Researcher: The surface this binder covers is one face of a helix, with neighbouring loops and strands, on the arsenic resistance N-acetyltransferase ArsN2 from Haloferacales.

The target sequence: MVAHDSPDTFALTQAAPSELSYGRELLDTCGLPTADVTAEMLYIATVDGVRIGVGGLEQSGSVGLLRSIAIDPAYQGNGYGVALCSEIEQVAMDAGITQLFLLTTTAAHFFQQSGYTQIDREMAPPVIQQTTQFSELCPQQATCLRKQLSAASE

The starting 65-residue minibinder: NPLMPLEKLFKASKELIEAIKKAGNEKLAKEAEKMYREAEKNPSLARAYYLIIARRFERWLKKNQ

Modeller: All structures and outcomes here are computed predictions, plausible but untested by measurement. The binder engages mainly through its third helix. Its Ala48, Leu51 and Ile52 cover a largely nonpolar patch, while Arg47 pairs with target Asp8, and Arg55 and Arg59 with target Glu87.

Researcher: Does changing binder Tyr50 to Asp, Arg59 to Asn and Gln65 to Phe do anything to binding?

Modeller: Yes, it weakens predicted binding, and no reliable pose emerges. Tyr50 only grazes target Ser6 and Gln65 has no steady partner, so losing the Arg59 salt bridge is a plausible cause. The start remains the running best.

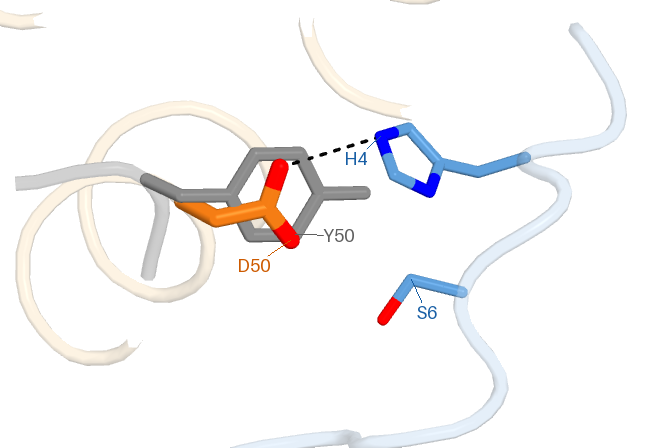
Tyr50 to Asp near target His4 and Ser6, with the old side chain gray, the new orange and target residues blue. In every panel, a dashed line is a polar contact in that particular model; the text goes by what most predictions agree on, which may be fewer bonds.

Researcher: How would binding shift with Arg56 to Lys?

Modeller: It is predicted not to shift. Arginine merely brushes target Ser86, and lysine keeps the charge without a steady contact. The change is not kept.

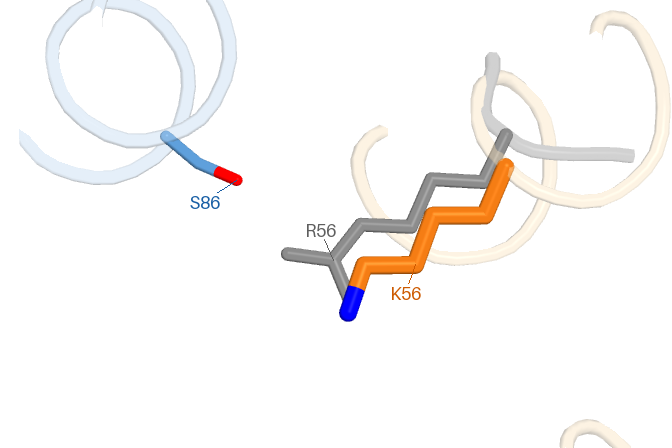
Arg56 to Lys beside target Ser86.

Researcher: Tell me what Arg55 to Asn does to affinity.

Modeller: It raises predicted affinity. The salt bridge to target Glu87 gives way to hydrogen bonds with Glu87 and the target's Phe10 backbone, while binder Leu51 gains target Thr9. A short amide, able to donate and accept hydrogen bonds, seems to fit here. This becomes the running best.

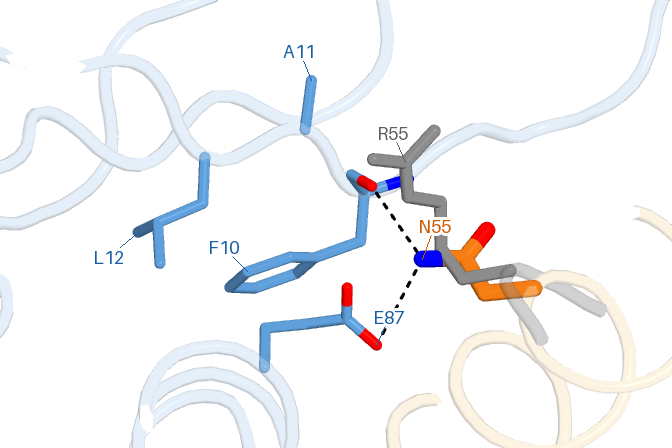
Arg55 to Asn with target Phe10 and Glu87.

Researcher: Is Arg47 to Trp with Tyr49 to Arg an upgrade or a downgrade?

Modeller: A large predicted downgrade, without a dependable pose. In the running best, Arg47 lies against target Tyr80 and Tyr49 skims target Val82. Either a bulky ring at 47 or a charge beside valine could be responsible.

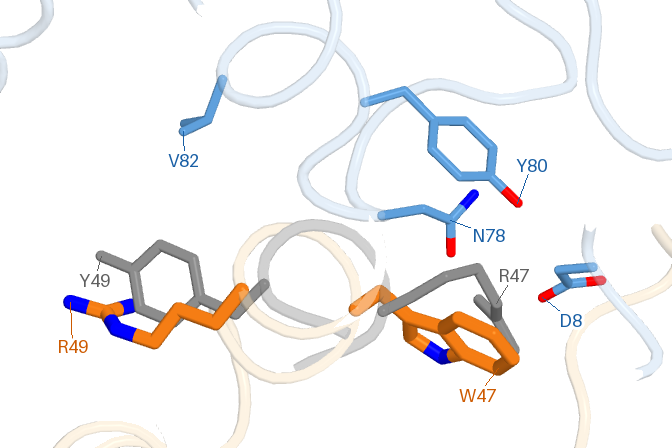
Arg47 to Trp and Tyr49 to Arg near target Asp8, Tyr80 and Val82.

Researcher: Do Asn1 to Gln, Ile52 to Met and Arg56 to Lys affect binding at all?

Modeller: Yes, they strengthen modelled binding, and all carry forward. Met52 covers target Val82, Ala83 and Ser86, as isoleucine does, while Gln1 and Lys56 make only glancing contacts. The pose shifts: binder Ser44 hydrogen-bonds to the target's Gly77 backbone, Tyr49 settles against target Val82, and Ala48 takes over target Tyr80 from Leu51. Flexible, unbranched methionine may permit this, though its effect is not isolated.

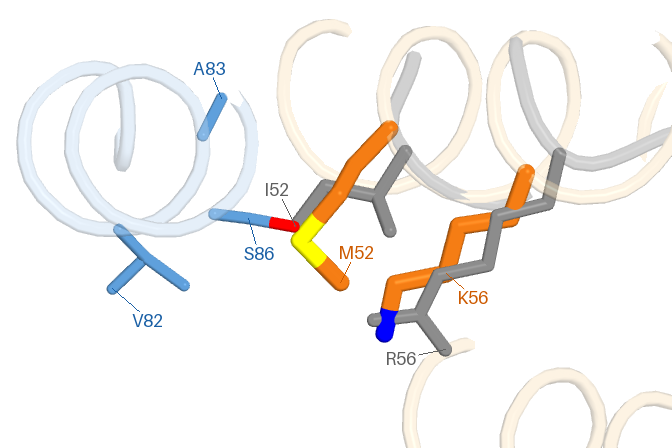
Ile52 to Met and Arg56 to Lys with target Val82, Ala83 and Ser86.

Researcher: How would binding respond to Leu3 to Ile, Ala48 to Tyr and Lys56 to Val?

Modeller: It is expected to weaken sharply, with no trustworthy placement. Positions 3 and 56 contribute little contact, but Ala48 sits against target Gly79 and Tyr80, where a large ring probably lacks room.

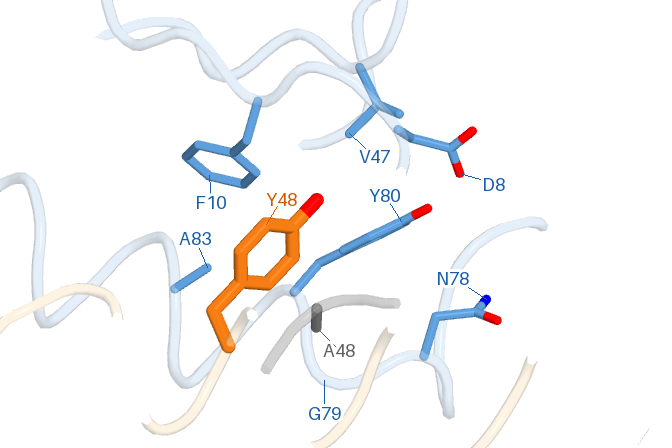
Ala48 to Tyr near target Gly79 and Tyr80.

Researcher: What do Lys8 to Phe, Met35 to Pro and Ala48 to Leu do to affinity?

Modeller: They greatly lower computed affinity and leave the pose uncertain. Crowding at 48 is again plausible, but binder Lys8 also gives up a salt bridge to target Asp5, and proline may disrupt the binder's second helix.

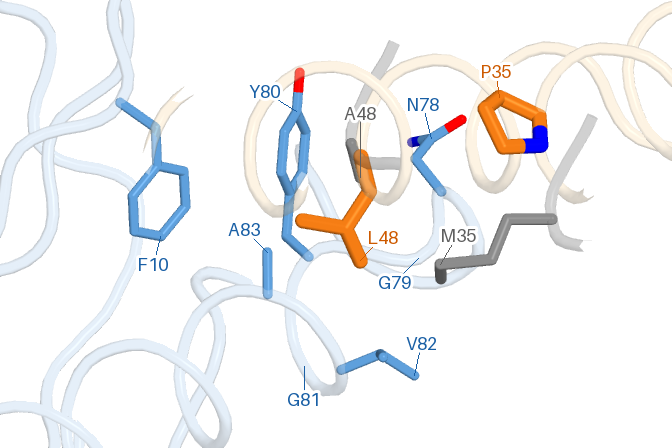
Ala48 to Leu and Met35 to Pro, laid onto the earlier pose, near target Gly79, Tyr80 and Val82.

Researcher: Is the variant with Arg47 to Leu and Asn55 to Arg a step up or down?

Modeller: A long step down in the predictions, in a different pose. Position 47 trades its salt bridge with target Asp8 for packing against target Phe10, Tyr80 and Ala83. Arg55 pairs with target Glu87 but lacks the backbone hydrogen bond. The new contacts apparently cannot compensate.

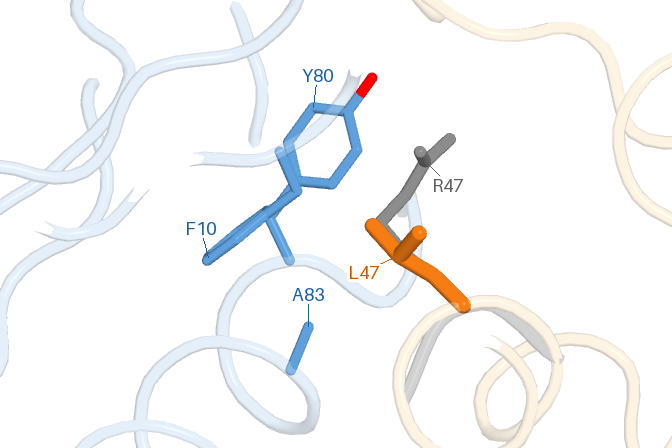
Arg47 to Leu, with the old binder laid onto the new pose, near target Phe10, Tyr80 and Ala83.

Researcher: Do Met52 to Ile, Asn55 to Arg and Lys56 to Arg alter binding?

Modeller: Yes, predicted binding weakens greatly. Restoring these starting residues shifts the pose, removing the hydrogen bonds to the target backbone at Phe10 and Gly77. Binder Ala48 also loses target Tyr80, and Tyr49 loses target Val82, although Leu51 regains Tyr80.

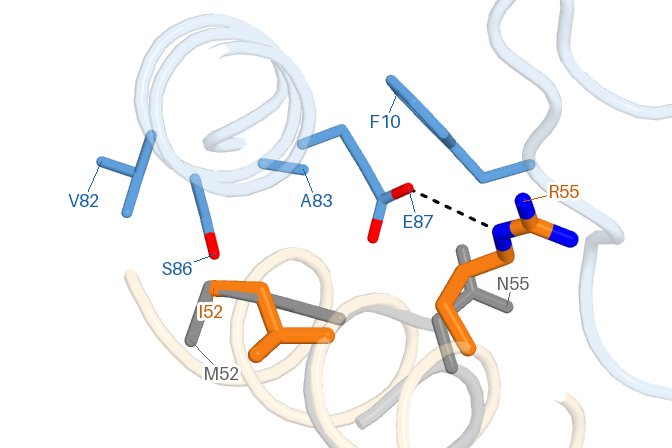
Met52 to Ile and Asn55 to Arg with target Phe10, Val82 and Glu87.

Researcher: How would binding shift with Leu45 to Met, Arg47 to Leu and Tyr49 to Glu?

Modeller: It is predicted to become much weaker, with no settled pose. Leu45 has only light contacts to lose. However, leucine cannot reproduce Arg47's pairing with target Asp8, and glutamate is probably a poor substitute for the ring against target Val82.

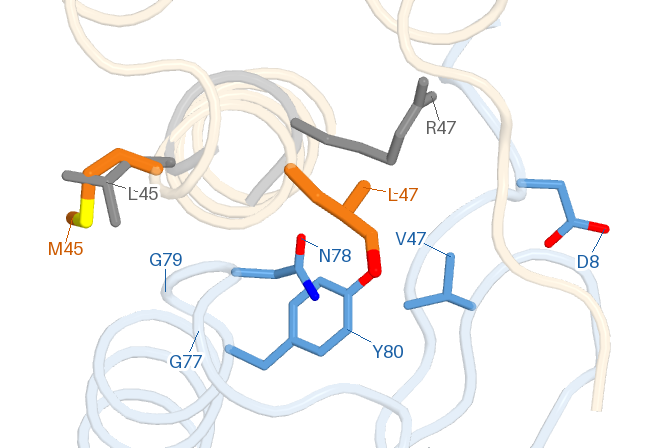
Arg47 to Leu and Leu45 to Met near target Asp8, Asn78 and Gly79.

Researcher: Tell me what Leu51 to Tyr does to affinity.

Modeller: It lowers modelled affinity steeply. Tyrosine retains leucine's contacts with target Asp8, Thr9 and Phe10 and adds Val47 and Tyr80. Yet binder Arg47 loses its salt bridge, and Tyr49 its packing against target Val82. The larger ring appears to gain contact at its neighbours' expense.

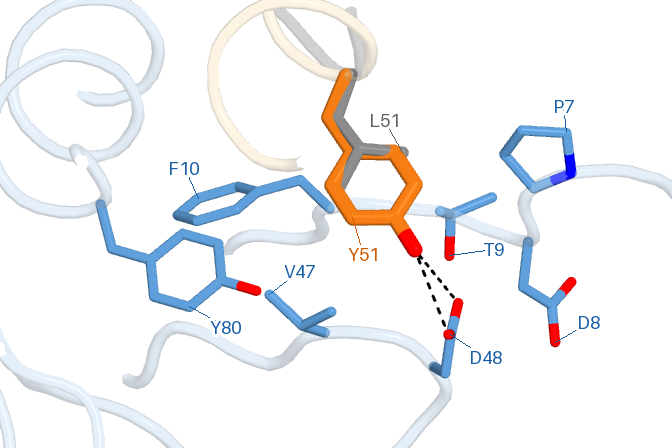
Leu51 to Tyr among target Asp8, Phe10, Val47 and Tyr80.

Researcher: Is Leu45 to Thr with Glu58 to Gln an upgrade or a downgrade?

Modeller: A predicted upgrade, and the new running best. Where leucine skims the target loop, threonine nestles against its Asn78 and Gly79, and binder Tyr49 also reaches Gly79. The smaller side chain may allow a closer fit. Position 58 has no steady contact either way, though removing negative charge might help against an acidic surface.

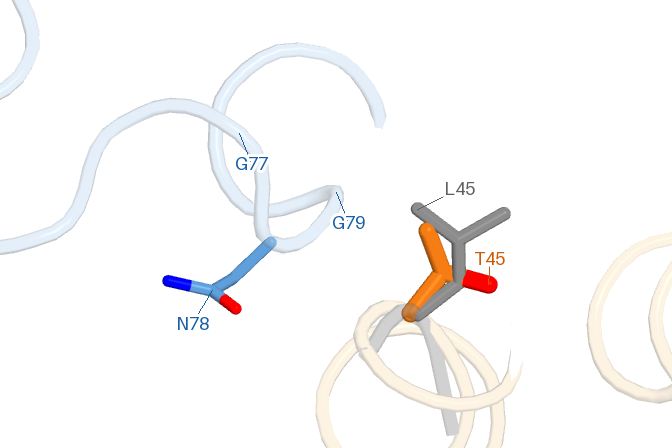
Leu45 to Thr beside target Gly77, Asn78 and Gly79.

Researcher: Do Gln1 to Val, Arg47 to Leu and Arg59 to Ser do anything to binding?

Modeller: Yes, computed binding weakens severely, and the binder cannot be placed reliably. In the running best, Arg47 pairs with target Asp8 and Asp48, and Arg59 with target Glu87. Losing these charges probably matters more than replacing Gln1, which has no steady partner.

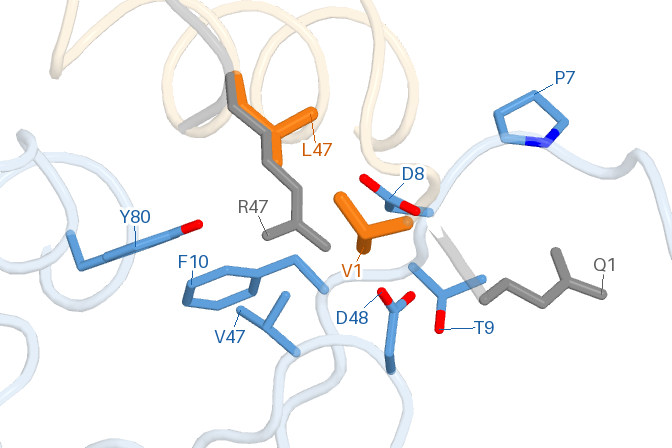
Arg47 to Leu and Gln1 to Val, laid onto the earlier pose, near target Asp8 and Asp48.

Researcher: How would binding move with Tyr50 to Met?

Modeller: It is expected to stay about level. Neither side chain holds a steady contact with the target, and Tyr50 stays.

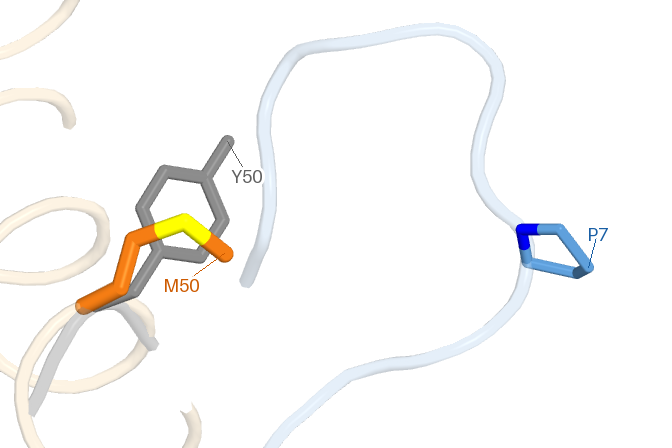
Tyr50 to Met near target Pro7.

Researcher: What happens to affinity with Leu3 to Pro, Pro5 to Ser and Ala54 to Leu?

Modeller: Predicted affinity rises, making this the running best. None of the old residues has a steady contact. Pro3 now brushes target Asp8 and Leu54 target Pro7, while Ser5 stays free. Such light contacts do not explain the gain.

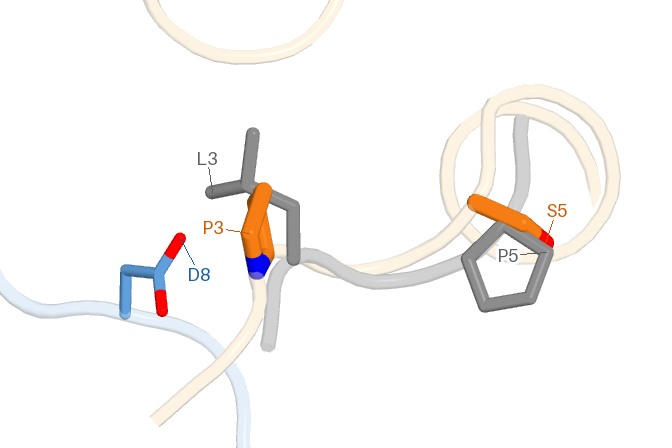
Leu3 to Pro and Pro5 to Ser near target Asp8.

Researcher: Is Met4 to Phe with Lys63 to Tyr an upgrade or a downgrade?

Modeller: A predicted downgrade. Met4 grazes target Asp8 and Lys63 forms a salt bridge with target Asp94, whereas neither replacement keeps a contact. The lost charge pair is the likelier cause.

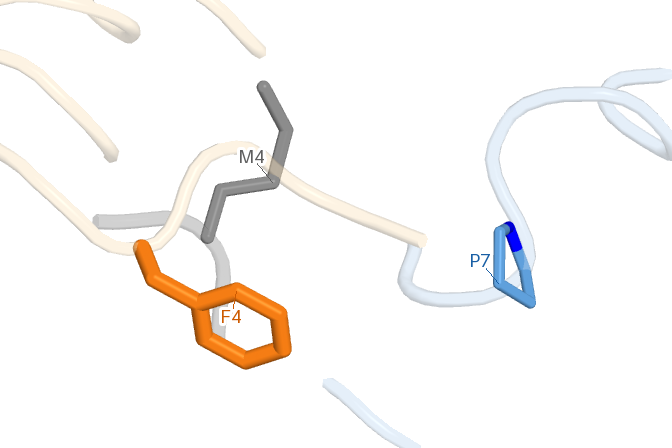
Met4 to Phe near target Pro7.

Researcher: Do Pro3 to Asn and Arg47 to Trp affect binding?

Modeller: Yes, they weaken modelled binding. Tryptophan only skims target Val47 and Tyr80, forfeiting the salt bridges to target Asp8 and Asp48. Binder positions 3 and 51 also lose touch with Asp8. This acidic corner seems to favor a positive side chain.

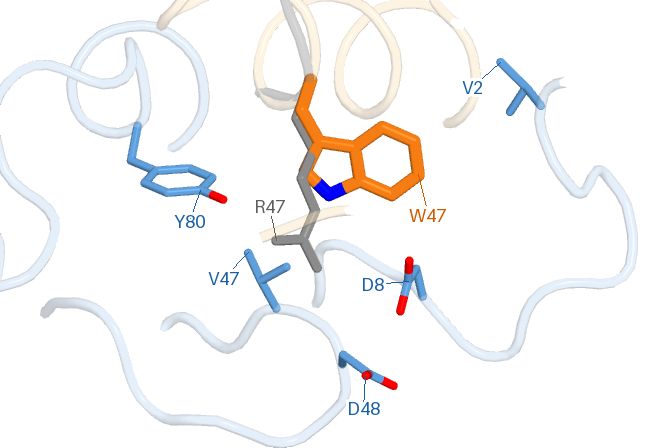
Arg47 to Trp among target Asp8, Val47, Asp48 and Tyr80.

Researcher: Which design is best overall?

Modeller: The one combining Asn1 to Gln, Leu3 to Pro, Pro5 to Ser, Leu45 to Thr, Ile52 to Met, Ala54 to Leu, Arg55 to Asn, Arg56 to Lys and Glu58 to Gln. It is predicted to bind far better than the start, with a confidently modelled interface.

Its sequence: QPPMSLEKLFKASKELIEAIKKAGNEKLAKEAEKMYREAEKNPSTARAYYLMILNKFQRWLKKNQ

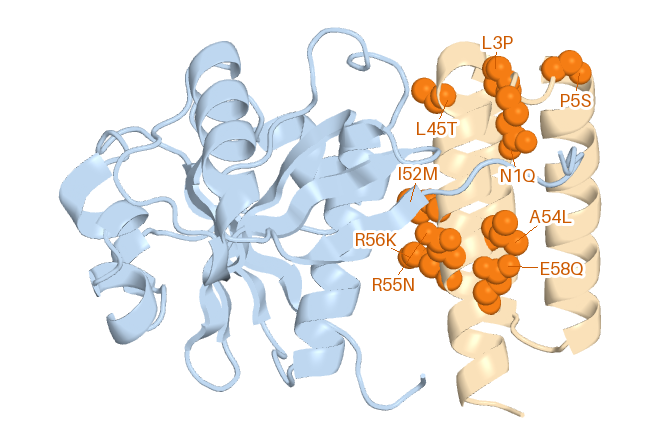
The final complex, with the target pale blue, the binder pale orange and side chains that differ from the start as orange spheres.

Researcher: What does this target want from a binder?

Modeller: The predictions favor a helix with small residues against the target's Gly77 to Tyr80 stretch: Ser44 for a backbone hydrogen bond, and Thr45 and Ala48 for close packing. Larger hydrophobic groups sit alongside, with Tyr49 on target Gly79 and Val82, Leu51 on target Asp8 through Phe10, and Met52 on target Val82, Ala83 and Ser86. The short amide of Asn55 links the target's Phe10 backbone and Glu87.

They also favor positive charges around that core: Arg47 for target Asp8 and Asp48, Arg59 for target Glu87, and Lys63 for target Asp94. They argue against tyrosine at binder position 51 and arginine at 55, each compared in isolation. Bulk at 48, charge at 49 and removal of those salt bridges also look worth avoiding, though that evidence comes from combined changes.